Biochemist: The target is a TIR domain-containing protein from Pseudomonadota.

Its sequence is: MTHDLFVSYSQPDRNCAFAIVQRLEARGINVWIAPRDVSPSADWAAEIIDAIAGARLMLLIFSGSSNESDQVRREVERAVHKQLRILPFRIEDVLPSKSLEYFLSTQHWMDAFPPPLEPHVDRL

The starting minibinder is: SPRTAEEEYEELRRAARRYAEKAAEGDAEEEEEAFWEALARRFGDLSEEELRRMHRIFLVLAELMQ

Modelled complex:
């Protein structure tokens, strides 16, 4: 167990993901995020699998692009298999695809946490 | 009957909003503690060390949602 947090994101969200990570690390959170924390070996898949297995929580940067990312989906599947808690952090106002929703439904998933807004306007 | 996951989630959301508002004002100590208590209720199976780490994560995320 080497990291508090595995950060899953798609490439278009890289700048946002790293800004979030910088804030987390300033608070003493040990974070694993690719490609920074992948060794220069040829076996990225094994290192990602090991990083997920060693993490205490997955932070999923959730956006339209991560919603369609095969890599994000594979990471989420692995996290679910390892019973790793997944925290979706929504940075765009989109709903999960059916494939991603399938894997998140077993996690007491929230639409976004902390929710950016009530996702509905009926509180008005 | 025990509290539902939905009730625990809503308590956590309210605590996060209160914390974020007071953090912007620079005086959020009570709200930080309330957020901790809400997290402890939602994730009651975690050790104190695990919960402390999750609390720090959630504080950062709450500030970013402003």
């Amino acid at each position: 167990m080497t990291h508090d947090l595995f950060v899953s994101y798609s490439q278009p969200d890289r700048n946002c993901a790293f800004a979030i990570v910088q804030r987390l690390e300033a608070r003493g959170i040990n974070v694993w995020i690719a490609p920074r924390d992948v060794s220069p070996s040829a076996d990225w898949a094994a290192e990602i699998i090991d990083a997920i297995a060693g993490a205490r929580l997955m932070l999923l940067i959730f956006s339209g692009s991560s919603n369609e990312s095969d890599q994000v989906r594979r990471e989420v599947e692995r996290a679910v298999h390892k019973q790793l808690r997944i925290l979706p952090f929504r940075i765009e106002d989109v709903l999960p695809s059916k494939s991603l929703e399938y894997f998140l439904s077993t996690q007491h998933w929230m639409d976004a946490f902390p929710p950016p807004l009530e996702p509905h306007v009926d509180r008005l | 009957s025990p509290r539902t996951a939905e009730e625990e989630y809503e308590e956590l959301r309210r605590a996060a909003r209160r914390y974020a508002e007071k953090a912007a004002e620079g005086d959020a100590e009570e709200e930080e503690e309330a957020f901790w208590e809400a997290l402890a209720r939602r994730f009651g199976d975690l050790s104190e060390e695990e919960l402390r780490r999750m609390h720090r994560i959630f504080l950062v995320l709450a500030e970013l949602m402003q």

Structural biologist: The structures are computed, and each substitution's effect is inferred from a model's assessment of the interface, so neither is measured.

Biochemist: What does Arg53→Leu do, in the binder's third helix?

Structural biologist: Predicted binding is stronger, and Leu53 is carried forward. The arginine forms a salt bridge with target Asp4, but also sits near the positive charge of target Arg56. Leucine keeps touching both and adds target Ile29 and Leu57. Relief from repulsion and extra hydrophobic packing probably outweigh the lost salt bridge. Hydrogen bonds also appear from binder Tyr19 to target Arg27, and from the backbone of binder Glu49 to target Arg56.

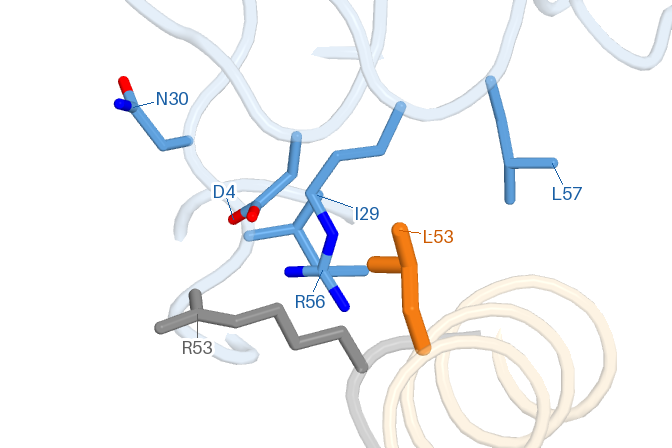
Arg53→Leu, with the old side chain gray, the new one orange, and target residues including Asp4, Ile29, Arg56 and Leu57 blue. Dashes in these pictures mark polar contacts in a single prediction; some don't hold up in repeat predictions, and the text doesn't count them.

Biochemist: What about Leu61→Ile/Glu63→Ile, further along that helix?

Structural biologist: Predicted binding is far weaker than for the best design so far. Binder Leu61 ordinarily rests against target Phe89 and Phe113, while Glu63 pairs with target Arg27. The variant cannot be placed reliably, so its contacts are unknown. Losing the charge and putting beta-branched residues in a helix could both contribute.

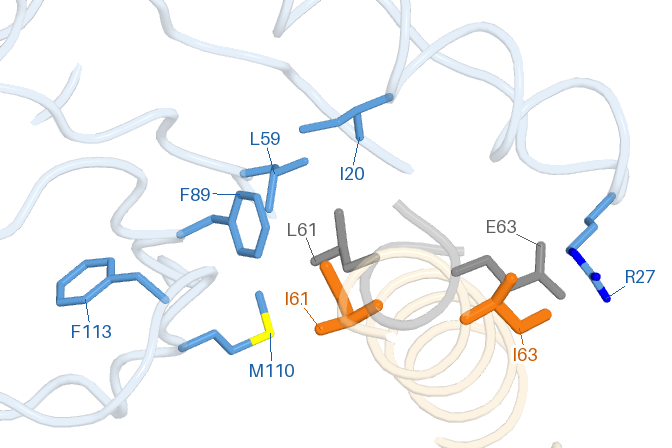
Leu61→Ile/Glu63→Ile, with target Arg27, Phe89 and Phe113.

Biochemist: And Glu32→Ala, in the second helix?

Structural biologist: It weakens predicted binding. Neither side chain touches the target consistently. The hydrogen bonds from binder Tyr19 and Glu49 disappear, but the contacts offer no direct explanation.

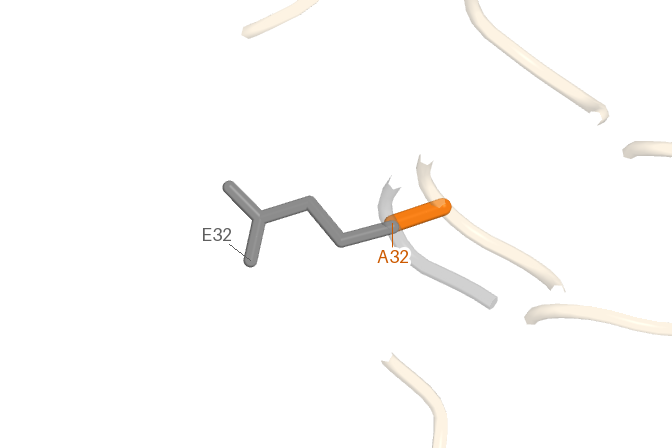
Glu32→Ala, with no target residue near enough to draw.

Biochemist: How does Phe43→Tyr fare, in the loop after that helix?

Structural biologist: Binding is predicted to be weaker. Phenylalanine lies against target Ala112, whereas tyrosine meets target His108 and hydrogen-bonds to its backbone. Binder Met54 gains target Leu57, but binder Ile57 leaves target Leu87, and the Tyr19 and Glu49 bonds go. In this setting, the new contacts apparently fail to repay the rearrangement.

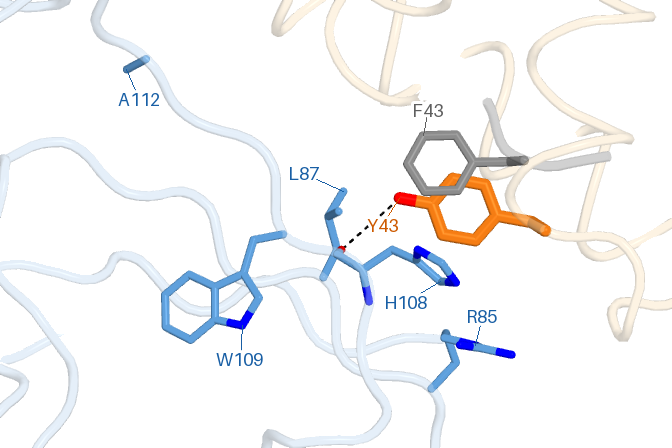
Phe43→Tyr, with target Arg85, His108 and Ala112.

Biochemist: What happens with Glu63→Gln?

Structural biologist: Predicted binding weakens. Glutamine still reaches target Arg27, but through a hydrogen bond in place of a salt bridge. The two side chains are similar in size, which suggests that the negative charge itself is useful here.

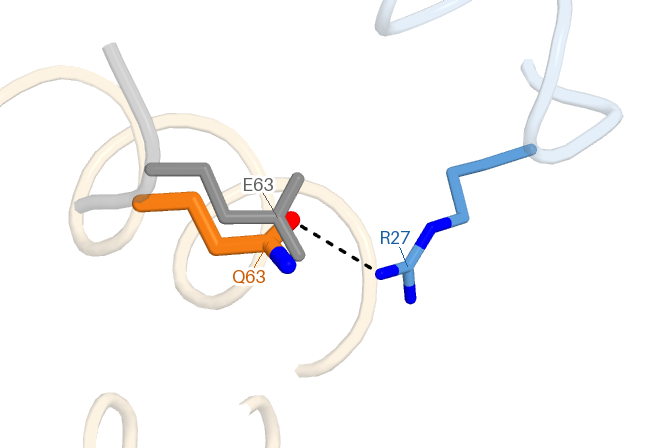
Glu63→Gln beside target Arg27.

Biochemist: And Arg42→Gln/Leu61→Met/Ala62→Ile, across the second and third helices?

Structural biologist: Together they give weaker predicted binding. Binder Arg42 hydrogen-bonds to the backbone of target His108, which glutamine only grazes. Met61 keeps target Phe89 but trades Phe113 for Ile20 and Leu24. Ile62 loses alanine's faint contact with target Phe113. Either the lost bond or the altered packing could be responsible.

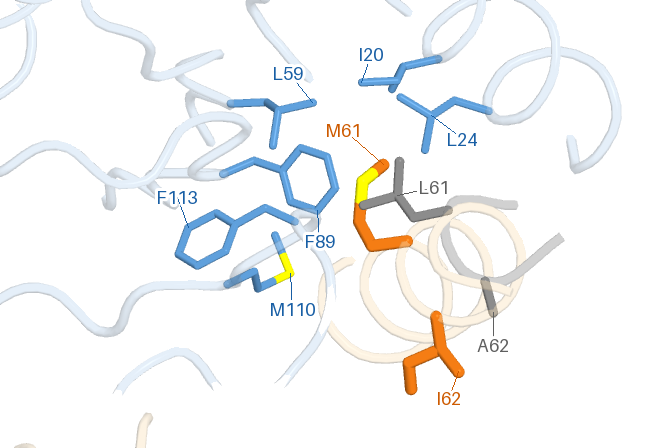
Leu61→Met/Ala62→Ile, with target Ile20, Leu24, Phe89 and Phe113.

Biochemist: What does Ala5→Gly/Glu63→Gln give?

Structural biologist: Weaker predicted binding than the best design so far. Position 5, in the binder's first helix, has no lasting target contact either way. Gln63 again replaces the salt bridge to target Arg27 with a hydrogen bond. That substitution is unfavorable alone, so glycine need not be the cause, although it does tend to loosen helices.

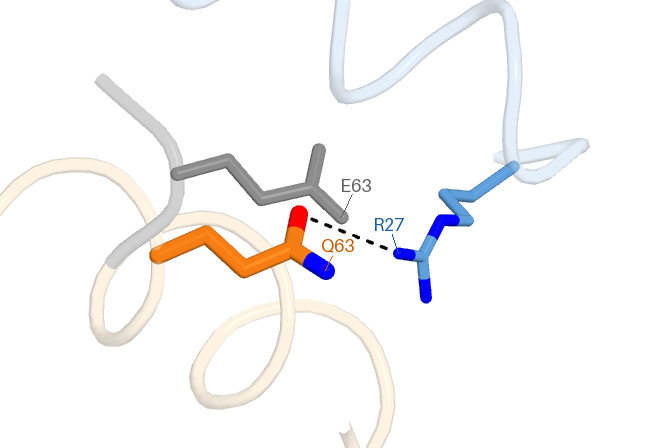
The Glu63→Gln substitution of this pair, with target Arg27.

Biochemist: How about Phe43→Met/Arg56→Ser?

Structural biologist: The pair is predicted to bind more weakly. Met43 gives up target Ala112 and merely brushes Arg85. The binder's own Arg56, in the third helix, hydrogen-bonds to the backbone of target Arg27 and leans on Ile29. Serine keeps only the Ile29 contact, probably being too short to make the bond. Either loss could matter.

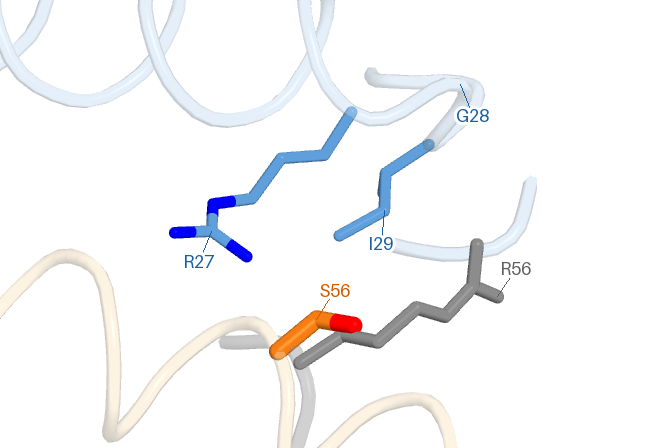
Binder Arg56→Ser, with target Arg27, Gly28 and Ile29.

Biochemist: And Phe43→Met/Leu61→Met?

Structural biologist: Predicted binding comes out weaker. Met43 exchanges target Ala112 for Arg85 and Trp109. Met61 retains target Phe89 and Phe113 and adds Ile20 and Leu59. Touching more residues evidently is not enough. Methionine's flexibility may be costly to restrain, and the binder's Tyr19 and Glu49 bonds are also lost.

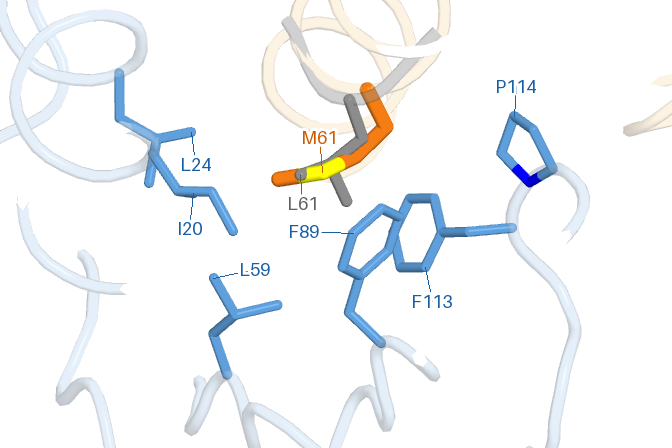
Leu61→Met, with target Ile20, Leu59, Phe89 and Phe113.

Biochemist: What does Arg13→Lys do in the first helix?

Structural biologist: It makes predicted binding weaker. Arginine skims target Pro114 and Pro115, while lysine has no consistent partner. Binder Tyr19 loses its bond and binder Ile57 leaves target Leu87, though Met54 gains target Leu57. These small changes do not clearly explain the result.

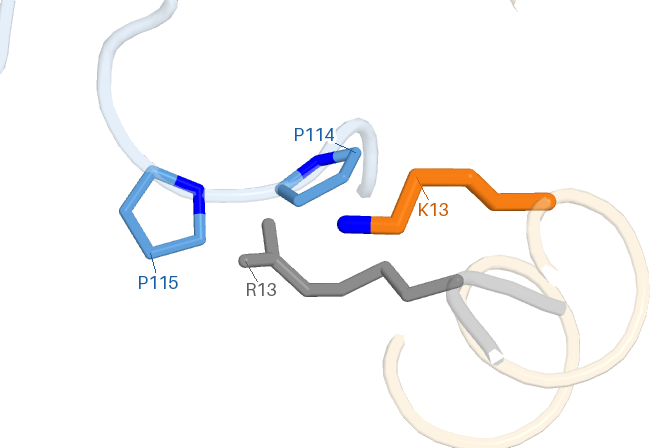
Arg13→Lys, with target Pro114 and Pro115.

Biochemist: And Arg13→Ile?

Structural biologist: Predicted binding is essentially unchanged, and the substitution is not kept. Isoleucine also loses the target prolines, so their loss is unlikely to explain the lysine result. Binder Glu10 picks up target Pro115, while Phe58 leaves target Phe113. The binder's Tyr19 and Glu49 bonds both vanish here too, suggesting that neither is essential.

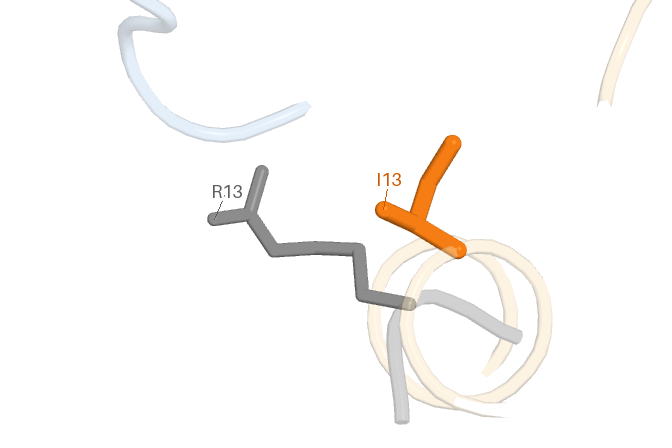
Arg13→Ile, with the old binder laid onto the new pose and no target residue near enough to draw.

Biochemist: What comes of Leu53→Glu/Arg56→Glu/Phe58→Ile, all in the third helix?

Structural biologist: Much weaker predicted binding, with no dependable placement on the target. Glu53 would put a negative charge near target Asp4 and the hydrophobic Ile29 and Leu57. Glu56 could not donate arginine's hydrogen bond to the target backbone, and Ile58 removes the ring lying against target Leu87 and Phe113. All are plausible costs, but this round cannot separate them.

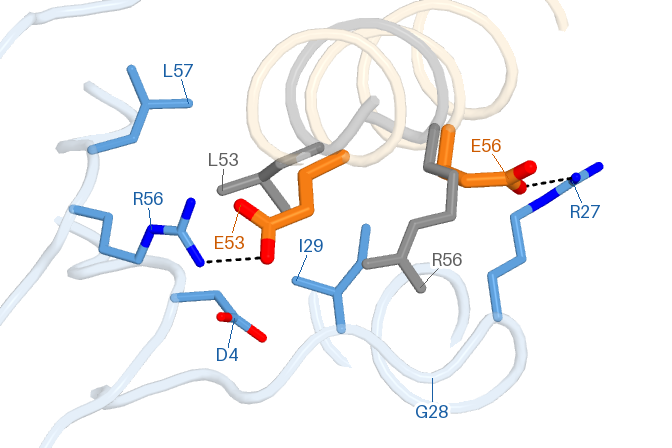
Leu53→Glu/Arg56→Glu, with target Asp4, Arg27, Ile29, Arg56 and Leu57.

Biochemist: How does Ala5→His compare?

Structural biologist: Predicted binding stays about the same, so Ala5 remains. Neither residue holds a contact with the target, which probably explains why the larger side chain is tolerated.

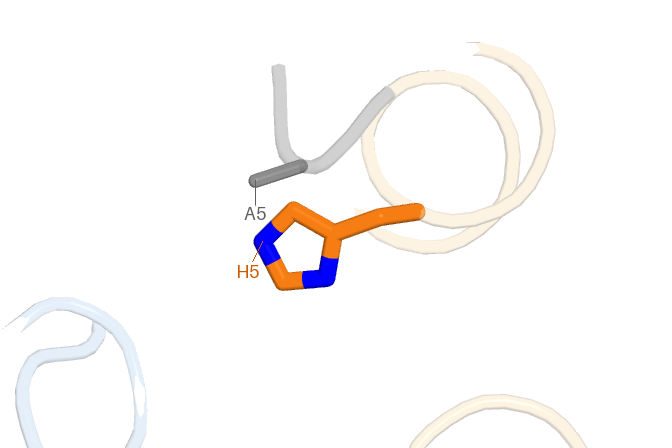
Ala5→His, with the old binder laid onto the new pose and no target residue close enough to show.

Biochemist: What about Tyr9→His/Leu61→Val?

Structural biologist: Here predicted binding is weaker. Tyr9, in the binder's first helix, sits against target Asp111 and Pro115, whereas histidine only just reaches Asp111. Val61 still meets target Phe89 and Phe113. Both replacements are smaller and may fill their spaces less well, but neither is tested alone.

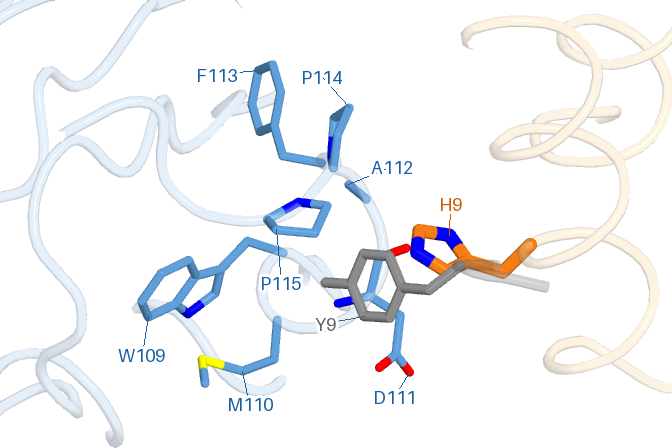
Tyr9→His, with target Met110, Asp111 and Pro115.

Biochemist: And Val60→Trp, in the third helix?

Structural biologist: Predicted binding becomes far weaker. Valine nestles against Arg23, Leu24 and Arg27 on a target helix. With tryptophan, no trustworthy arrangement of the complex emerges. The likely reason is that its bulky rings cannot fit where the two helices approach closely.

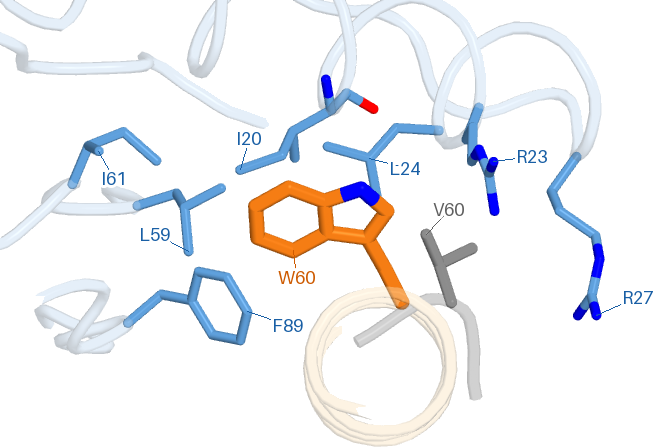
Val60→Trp, with the variant laid onto the earlier design's pose beside target Arg23, Leu24 and Arg27.

Biochemist: What is the effect of Phe43→Leu/Glu63→Leu?

Structural biologist: Binding is predicted to be much weaker. Leu43 leaves target Ala112 and makes only glancing contact with Arg85 and His108. Leu63 hardly reaches target Arg27 and cannot form the salt bridge. Binder Phe58 also loses target Phe113. This fits a need for charge at binder position 63, although the missing ring at 43 may share the blame.

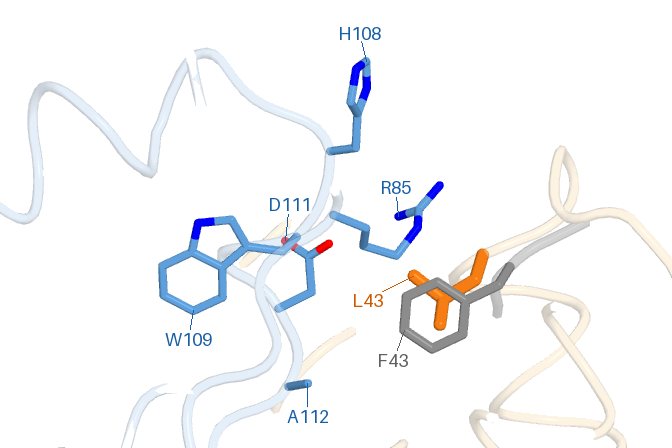
Phe43→Leu, with target Arg85, His108 and Ala112.

Biochemist: And Arg42→Ala/Phe43→Tyr?

Structural biologist: Predicted binding is stronger, and both join Leu53 in the best design so far. Ala42 gives up arginine's hydrogen bond to the backbone of target His108, while Tyr43 settles against His108 and Met110. Binder Met54 gains contact with target Arg85 as binder Leu46 loses it.

Tyr43 is unfavorable with Arg42 beside it, so its value depends on its neighbor. Removing the long arginine may let the ring sit better. Alanine is not tested alone, so it may or may not help without the tyrosine.

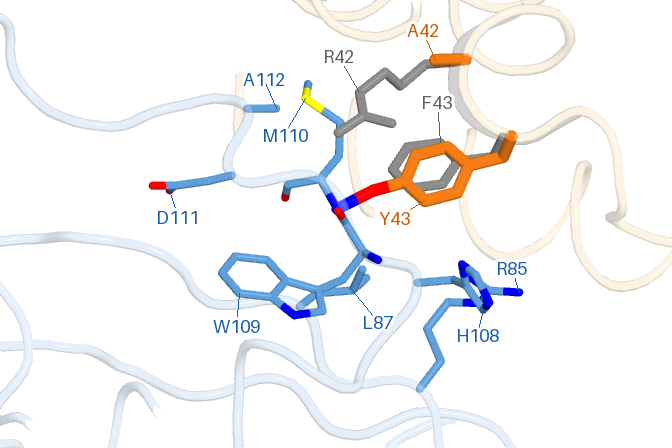
Arg42→Ala/Phe43→Tyr, with target Arg85, His108 and Met110.

Biochemist: On that design, what does Tyr9→Ser/Leu46→Ala/Phe58→Tyr do?

Structural biologist: It strengthens predicted binding, and all three are kept. The binder shifts on the target. Where Tyr9 rests on target Met110, Ser9 touches and hydrogen-bonds to His108. In the loop, Ala46 grazes target Arg85 just as leucine does. Tyr58 keeps target Leu87 and Met110 but lets go of Phe113.

Binder Arg13 now bonds to the backbone of target Trp109, and the backbone of Ala42 bonds to target His108. Meanwhile, binder Tyr43 leaves target Met110 and Tyr19 loses its bond. The new bonds around His108 may account for the gain, but no single substitution can be credited.

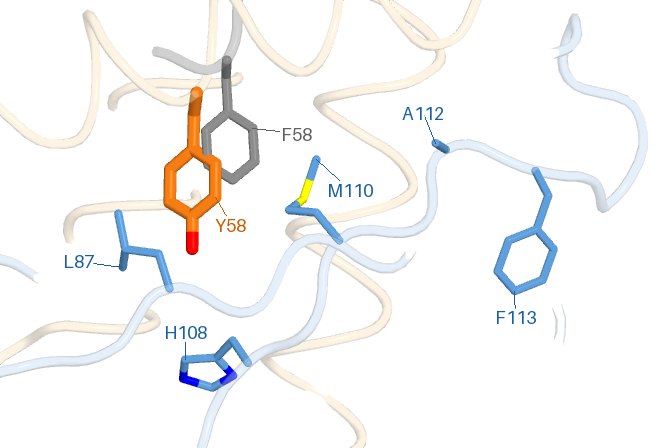
Phe58→Tyr, with target Leu87, Met110 and Phe113.

Biochemist: How does Glu8→Leu/Arg56→Leu/Leu64→Met fare?

Structural biologist: Its predicted binding is weaker than that of the best design so far. In the first helix, Leu8 makes fuller contact with target His108 than glutamate does. In the third, Met64 adds target Ala19 to Ile20 and Arg23. Leu56 keeps target Ile29 but loses the hydrogen bond to the backbone of Arg27. That loss may outweigh the added packing, though the effects are not separated.

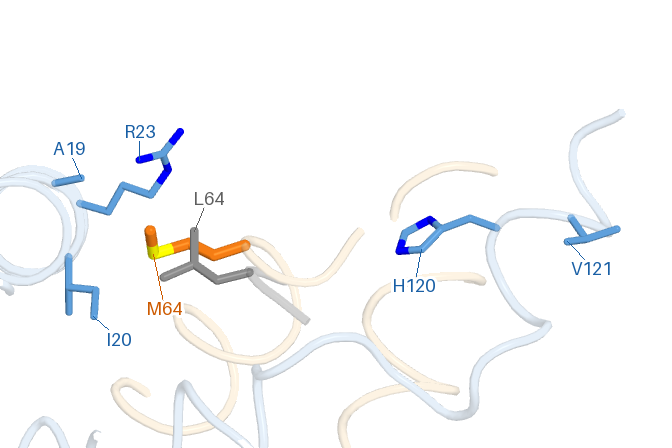
Leu64→Met, with target Ala19, Ile20 and Arg23.

Biochemist: Which design is best overall?

Structural biologist: The one carrying Tyr9→Ser/Arg42→Ala/Phe43→Tyr/Leu46→Ala/Arg53→Leu/Phe58→Tyr. Its predicted binding is far stronger than the starting design's, and its interface is modelled with confidence.

Its sequence is: SPRTAEEESEELRRAARRYAEKAAEGDAEEEEEAFWEALARAYGDASEEELRLMHRIYLVLAELMQ

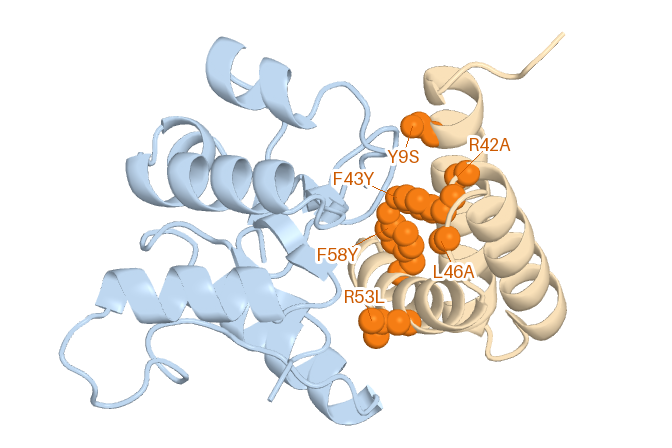
The whole final complex, with the target pale blue, the binder pale orange and side chains that differ from the start as orange spheres.

Biochemist: So what does this target want from a binder?

Structural biologist: The predictions favor a hydrophobic face on the third helix, laid across the target's strands and adjoining helix. Binder Leu53, Met54, Ile57 and Tyr58 cover a patch that includes target Leu24, Ile29, Leu57, Leu87 and Met110. Binder Leu61 meets target Phe89, while compact Val60 and Leu64 lie along the target helix.

Polar partners are favored around that core. Binder Glu63 supplies a negative charge for target Arg27, and binder Arg56 bonds to that residue's backbone. Binder Asp45 and Glu50 pair with target Arg85, and Glu49 with target Arg56. Around target His108, the preferred combination is small residues at binder positions 9 and 42 with tyrosine at 43.

The predictions argue against great bulk at binder position 60, arginine at 53 and a neutral residue at 63. Replacing binder Arg56 or Leu61, or removing the ring at 43, also looks unfavorable, although that evidence comes only from combined substitutions.